User: The target is a PIN family toxin component of a toxin-antitoxin system from Aetokthonos hydrillicola: MLRVVFDTNVLISRLLAPKESLPAQAVRLVMEGANADLFSEATFRELGDVLSRAKFDPYLSREKRLYFLSEIRALSEFVTIHRTLSVCRDPRDDKFLDLVVCGNADYLVTGDEDLLNLHPFEGVSILSPASFLARQ

The starting design is a 69-residue minibinder: DIKELMEFFKKNAGKLTWKDFLEFLEVASEVFRSSGLTDKEDRKKFLKFVAKFIKLFLERERKRKRRRQ

A model of the two together, with the target as the first chain:
Amino acid sequence: MLRVVFDTNVLISRLLAPKESLPAQAVRLVMEGANADLFSEATFRELGDVLSRAKFDPYLSREKRLYFLSEIRALSEFVTIHRTLSVCRDPRDDKFLDLVVCGNADYLVTGDEDLLNLHPFEGVSILSPASFLARQ
Amino acid sequence: DIKELMEFFKKNAGKLTWKDFLEFLEVASEVFRSSGLTDKEDRKKFLKFVAKFIKLFLERERKRKRRRQ
Repeated sequence: MLRVVFDTNVLISRLLAPKESLPAQAVRLVMEGANADLFSEATFRELGDVLSRAKFDPYLSREKRLYFLSEIRALSEFVTIHRTLSVCRDPRDDKFLDLVVCGNADYLVTGDEDLLNLHPFEGVSILSPASFLARQ
Repeated sequence: DIKELMEFFKKNAGKLTWKDFLEFLEVASEVFRSSGLTDKEDRKKFLKFVAKFIKLFLERERKRKRRRQ
């Protein structure tokens, strides 16, 4: 049973990229298995804000985007943040580190080089989708 | 409670933004959990409940946008 945090772009790829893409494969492996995908209110809000953008209208209906967000609310594990960190070059990315620490994550899966360069972080493996899948 | 959530949403659906709907999801999930509805079947009930309101929300959003054109 894995405890996994996905950055926002990896989750967007699960919805919009071809299903054989490495980000989509990584998200499916975790969400379709007996695993915990972790969210905080902050990371859920970021995903929701991104999915609200009209640029996605040609690719995925607003109904399907809201249903995906509803599935996350119902099925994912929501973690209460009791520690906040100031580590990332972009402070907006600190929320993912807050989440992996407070949620006792095994992995943070991201394509963001700034996050990847923090690996390993307080016992959490920060990996690309490719590296994450290779270890499974 | 669940009835209170339904009343609030029906009364205010025409005024809600996307962000308001996401906050509604947070509150609704909390109400379902505090009412003892925490197992796998209860999560399906939550999703069935929410799917109804997604359709209502989007209908009202489309009407709001047409009035502003």

Where does it sit?

Expert: It covers a helical surface running from the target's Phe44 to Leu75. The binder's second helix lays Trp18, Phe21, Leu22 and Leu25 around the target's Leu66, Leu69 and Ser70. Its third helix sets Phe46, Leu47, Ile54 and Leu58 along the target's stretch from Arg62 to Ala74. Every structure and outcome here is a computed prediction, with no laboratory measurement behind it.

User: With that design as the parent, what do the binder replacements Phe46Met and Leu47Gln do?

Expert: Predicted binding is about the same, so the parent stays. Met46 keeps the target's Ala74 but loses its Arg73. Gln47 lies much where leucine does, adding hydrogen bonds to the target's Tyr67 and Ser70, which suggests this partly polar spot accepts a neutral amide.

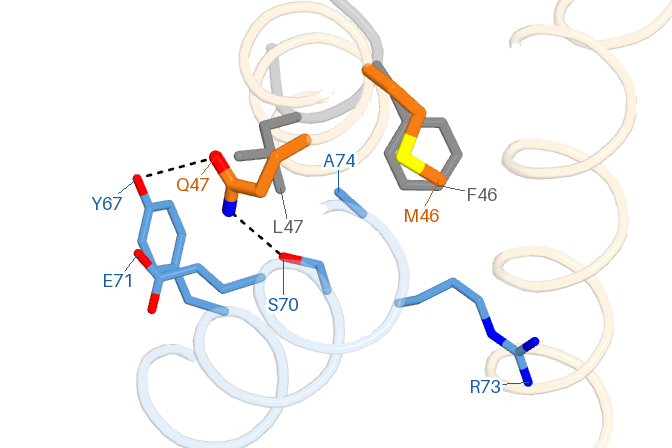
Leu47Gln and Phe46Met, with old side chains in gray, new ones in orange, and the target's Tyr67, Ser70, Glu71, Arg73 and Ala74 in blue. These views use one predicted model apiece and draw its polar contacts as dashes; the text follows the consensus of the predictions, so the two can differ.

User: And Phe46Met with Lys55Asn?

Expert: Computed binding holds level, and neither is kept. Met46 again gives up the target's Arg73, which the binder's Leu25 picks up. The shorter Asn55 only grazes the target's Glu63, so the lysine's contact there seems dispensable.

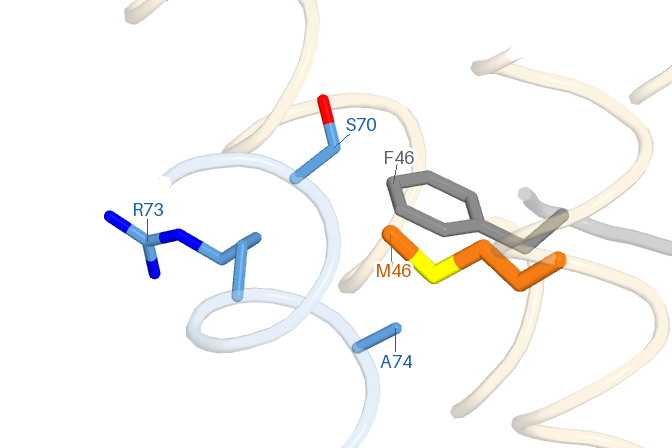
Phe46Met beside the target's Ser70, Arg73 and Ala74.

User: What about Phe21Asp with Leu47Glu?

Expert: Predicted binding is much weaker, and the binder has no reliable placement. In the parent, Phe21 rests on the target's Leu66, and Leu47 on its Ser70, Glu71 and Ala74. One carboxylate would face a hydrophobic leucine and the other a like charge, so either could be responsible.

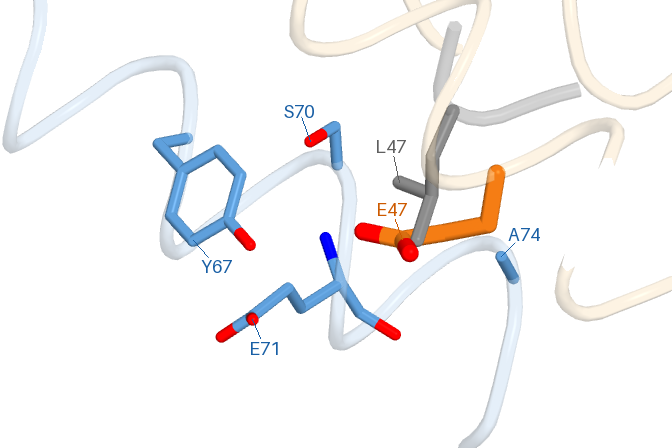
Leu47Glu with the target's Tyr67, Ser70, Glu71 and Ala74.

User: How does a design with Glu23Pro and Ile54Ala fare?

Expert: The modelled interaction gets far weaker. Ile54 spans the target's Glu63, Leu66 and Tyr67, whereas alanine reaches only Leu66. Position 23 makes no lasting contact either way, but proline can distort a helix. Lost packing and a strained backbone are both plausible causes.

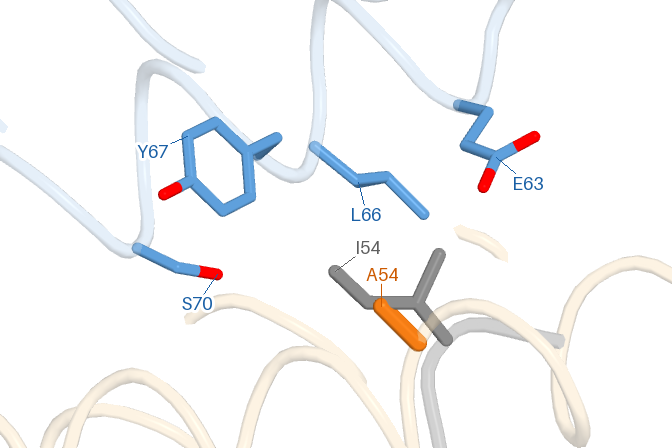
Ile54Ala facing the target's Glu63, Leu66, Tyr67 and Ser70.

User: What happens with Leu58Phe and Glu61Trp?

Expert: Computed binding goes down sharply. Phe58 keeps the target's Arg62 and Glu63 but loses its Leu66, perhaps because a rigid ring fits less well than leucine. Trp61 gives up the salt bridge to the target's Arg62 and finds nothing in its place. The binder's Lys55 also leaves that Glu63.

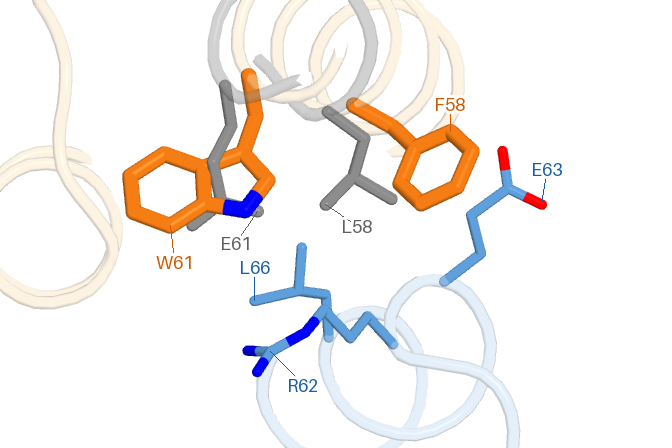
Leu58Phe and Glu61Trp near the target's Arg62, Glu63 and Leu66.

User: And Glu26Ser with Arg43Lys?

Expert: Predicted binding is stronger, and this design becomes the parent. Glu26 presses against the target's Glu41 and Arg73, while the small, neutral serine hardly reaches either, plausibly relieving repulsion between the glutamates. Lys43 lies against the target's Ala74 and Leu75, without arginine's hydrogen bond to the Ala74 backbone. Since the replacements come together, neither earns the credit alone.

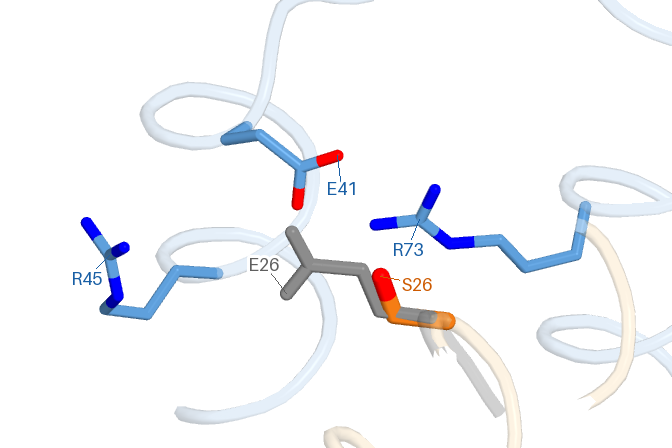
Glu26Ser with the target's Glu41, Arg45 and Arg73.

User: On this new parent, what do Leu25Ile and Glu30Arg do?

Expert: They make the modelled interaction weaker. Leu25 touches the target's Leu69 and Ser70, but isoleucine trades Leu69 for Arg73. Position 30, previously clear of the target, now brings a positive charge near that same arginine. Either the repulsion or the shifted packing could cost something.

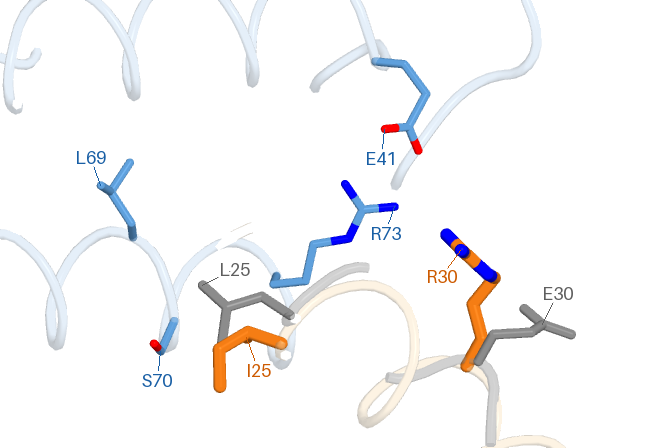
Leu25Ile and Glu30Arg beside the target's Glu41, Leu69, Ser70 and Arg73.

User: What about Phe57Met with Glu61Gln?

Expert: Computed binding goes up, so both join Ser26 and Lys43 in the parent. The local contacts don't explain it: Met57 only brushes the target's Leu66, where phenylalanine packs, and Gln61 loses the salt bridge to its Arg62. Elsewhere, the binder's Trp18 gains the target's Arg65 and Leu69, and the binder's Leu22 gains the target's Phe44, while both let go of its Gly48. The binder may be settling a little differently.

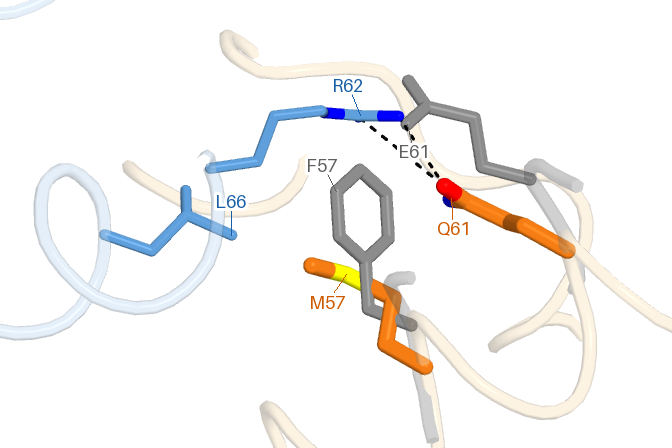
Phe57Met and Glu61Gln near the target's Arg62 and Leu66.

User: From there, how do Trp18Gln and Gln61Lys fare?

Expert: Predicted binding is weaker, and the parent stands. Trp18 spreads across the target's Leu51, Ser52, Arg65, Leu66 and Leu69. Glutamine keeps only Ser52 and Leu66, adding a hydrogen bond to the target's Gly48 backbone. Position 61 stays out of contact. The lost packing may matter, but so may lysine's added positive charge.

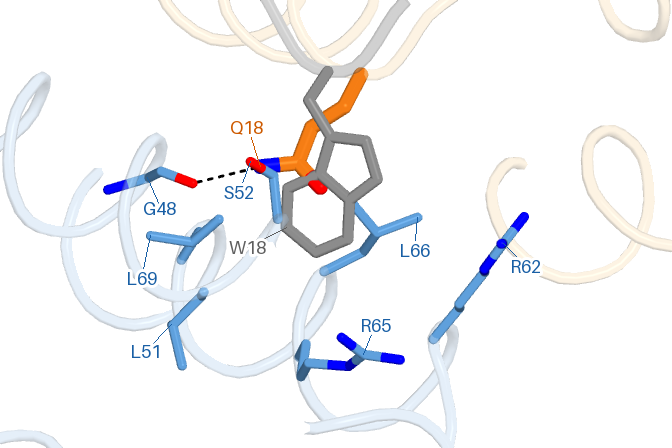
Trp18Gln among the target's Gly48, Leu51, Ser52, Arg65, Leu66 and Leu69.

User: And Leu25Ile with Arg33Glu?

Expert: Computed binding goes down, with no clear cause in the contacts. Ile25 keeps the target's Leu69, Ser70 and Arg73 and even adds its Leu66, while position 33 remains off the interface. Nearby packing does shift, with the binder's Val50 leaving the target's Ser70 and the binder's Ile54 leaving the target's Glu63.

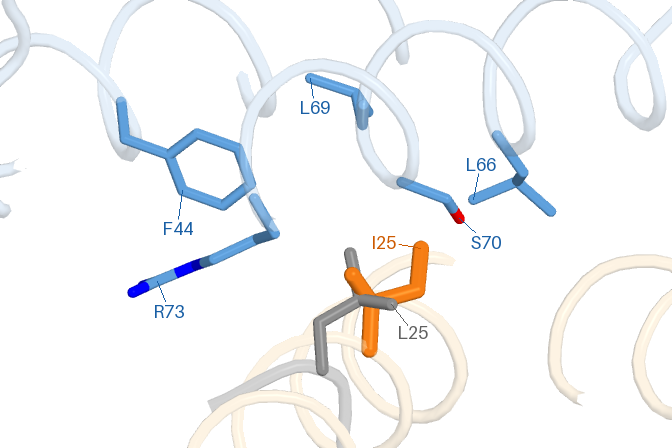
Leu25Ile with the target's Phe44, Leu66, Leu69, Ser70 and Arg73.

User: What if Leu25Ile comes with Gln61Glu?

Expert: The modelled interaction gets much weaker. Ile25 holds only the target's Ser70, losing its Leu69 and Arg73. Glu61 restores the salt bridge to the target's Arg62, which does not rescue the design. Isoleucine branches closer to the backbone than leucine and may suit this helical position less well, though it never appears alone.

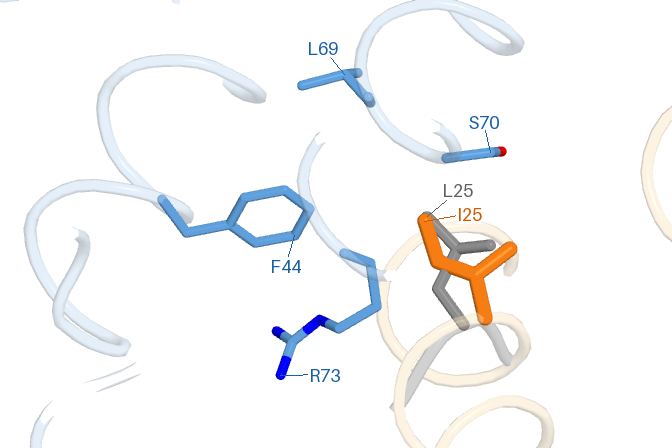
Leu25Ile against the target's Phe44, Leu69, Ser70 and Arg73.

User: What do Phe46Tyr and Ile54Phe give?

Expert: Far weaker predicted binding, with no dependable arrangement of the complex. In the parent, Phe46 meets the target's Ala74, and Ile54 fits among its Glu63, Leu66 and Tyr67. A ring at 54 may be too bulky there, although tyrosine's added hydroxyl could also interfere.

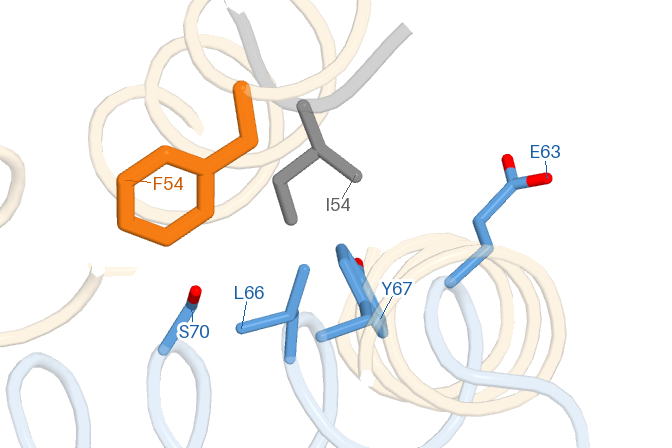
Ile54Phe laid onto the parent's pose, with the target's Glu63, Leu66, Tyr67 and Ser70.

User: How about Trp18Ser with Lys43Phe?

Expert: Computed binding drops steeply, and the binder's position becomes uncertain. Serine is probably too short to cover tryptophan's patch around the target's Leu51, Leu66 and Leu69. Phe43 also puts a rigid ring where flexible lysine meets the target's Leu75, so the blame can't be divided.

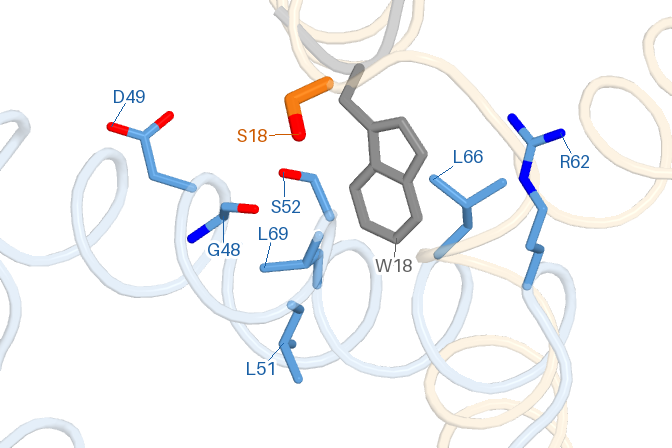
Trp18Ser laid onto the parent's pose, near the target's Gly48, Leu51, Ser52, Leu66 and Leu69.

User: And Leu5Ile with Ser29Gly?

Expert: Predicted binding is weaker. Ser29 rests against the target's Arg73, and glycine loses that contact while also tending to loosen helices. Position 5, in the binder's first helix, doesn't engage the target in either form, so any effect from it would presumably be indirect.

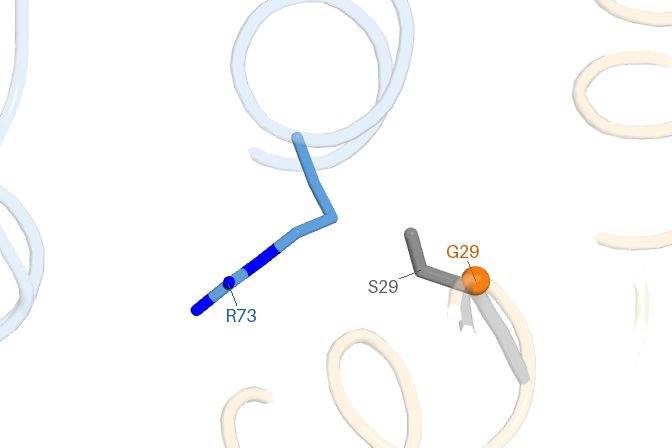
Ser29Gly next to the target's Arg73.

User: What happens with Leu47Gln and Met57Ile?

Expert: The modelled interaction is essentially unchanged, so neither carries forward. Gln47 preserves leucine's contacts with the target's Tyr67, Ser70, Glu71 and Ala74 and hydrogen-bonds to that serine, again suggesting an amide fits. Ile57 loses methionine's faint touch on the target's Leu66, at no evident cost.

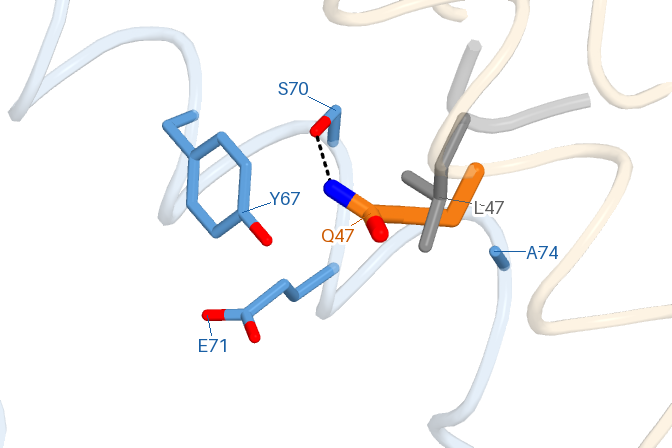
Leu47Gln among the target's Tyr67, Ser70, Glu71 and Ala74.

User: What about Phe46Asn with Leu47Tyr?

Expert: Computed binding goes down a long way. Asn46 loses phenylalanine's contact with the target's Ala74. Tyr47, despite its size, keeps only the target's Ser70 and Glu71, dropping Tyr67 and Ala74. Neither position now covers that small hydrophobic alanine, which may account for the loss.

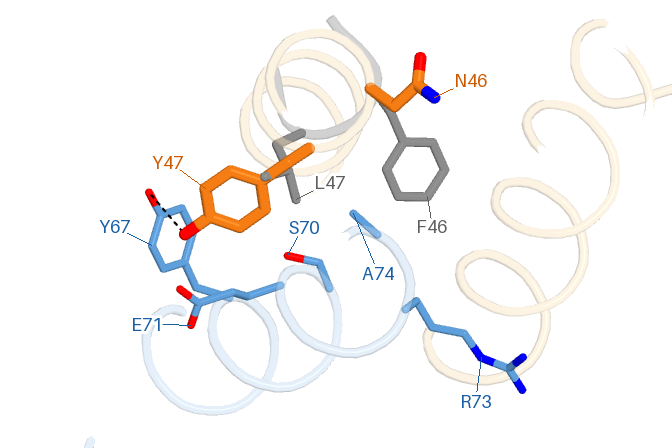
Leu47Tyr and Phe46Asn with the target's Tyr67, Ser70, Glu71, Arg73 and Ala74.

User: How do Lys19Arg and Leu58Tyr fare?

Expert: Predicted binding is much weaker, despite added contacts. Unlike lysine, Arg19 engages the target, forming a salt bridge with its Asp49 but also approaching its positive Arg45. Tyr58 keeps the target's Glu63 and Leu66 and adds its Arg62. Repulsion or an awkward ring could be at fault, but the contacts don't settle it.

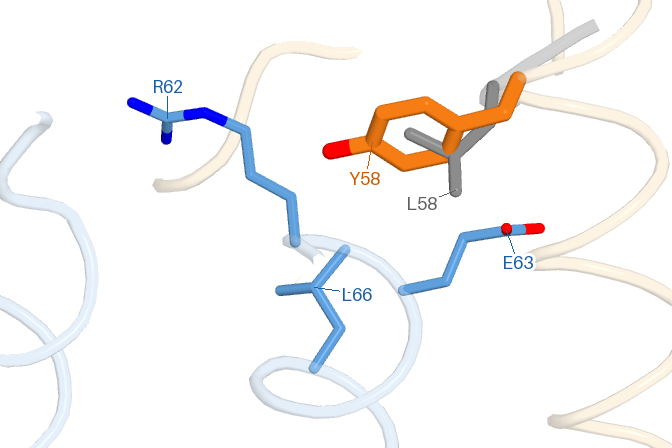
Leu58Tyr beside the target's Arg62, Glu63 and Leu66.

User: And Trp18Gln with Val50Thr?

Expert: Computed binding stays about level, and the parent is retained. Gln18 gives up tryptophan's packing on the target's leucines, but touches its Ser52 and hydrogen-bonds to its Gly48 backbone. Thr50 keeps valine's contact with the target's Ser70 and adds a hydrogen bond to it. That bond may offset the lost packing, or Lys61 may be the real liability in the earlier Trp18Gln design.

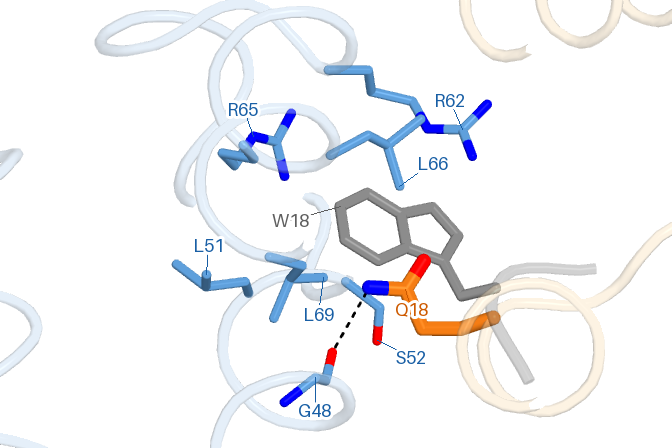
Trp18Gln facing the target's Gly48, Leu51, Ser52, Arg65, Leu66 and Leu69.

User: What do Ile54Phe and Gln61Glu do?

Expert: The modelled interaction gets far weaker, and no trustworthy placement emerges. The parent's Ile54 lies against the target's Glu63, Leu66 and Tyr67, while Gln61 is free of the target. Both designs with Phe54 lose their footing, which points to crowding, though Glu61 may contribute.

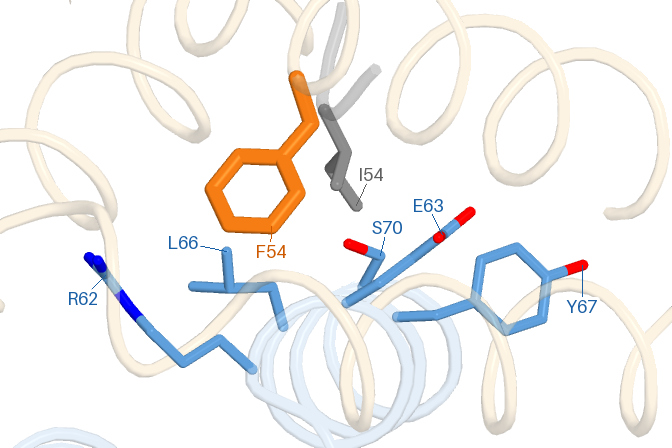
Ile54Phe laid onto the parent's pose, beside the target's Arg62, Glu63, Leu66, Tyr67 and Ser70.

User: Which design is best overall?

Expert: It is the one carrying Glu26Ser, Arg43Lys, Phe57Met and Glu61Gln: DIKELMEFFKKNAGKLTWKDFLEFLSVASEVFRSSGLTDKEDKKKFLKFVAKFIKLMLERQRKRKRRRQ

Its predicted binding is much stronger than the starting design's, and its interface is modelled with confidence.

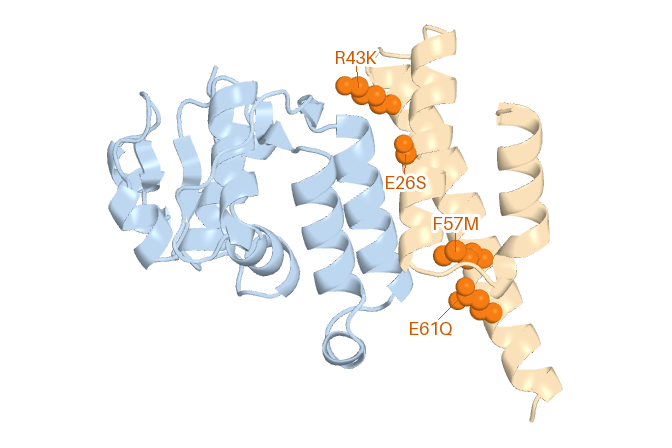
The whole final complex, with the target in pale blue, the binder in pale orange, and the side chains that differ from the start as orange spheres.

User: So what does this target want from a binder?

Expert: The predictions favor a largely hydrophobic two-helix face over the target's Leu66, Tyr67, Leu69, Ser70 and Ala74. On the binder, that means aromatic Phe21 and Phe46 alongside aliphatic Leu25, Leu47, Ile54 and Leu58, with Trp18 covering the patch around the target's Leu51. Methionine appears acceptable at 46 and glutamine at 47, as does glutamine at 18 when paired with threonine at 50. Around the edges, they favor neutral Ser26 and Gln61 over glutamates, together with Lys43 and Met57, and a salt bridge to the target's Arg62 brings no evident advantage.

Because every replacement comes paired, what to avoid is inferred. The predictions disfavor designs with rings at binder positions 47, 54 or 58, very small residues at 18 or 54, isoleucine at 25, asparagine at 46, or acids at 21 and 47. They also lean against proline or glycine within the second helix, and against like charges near the target's Glu41, Arg45 or Arg73.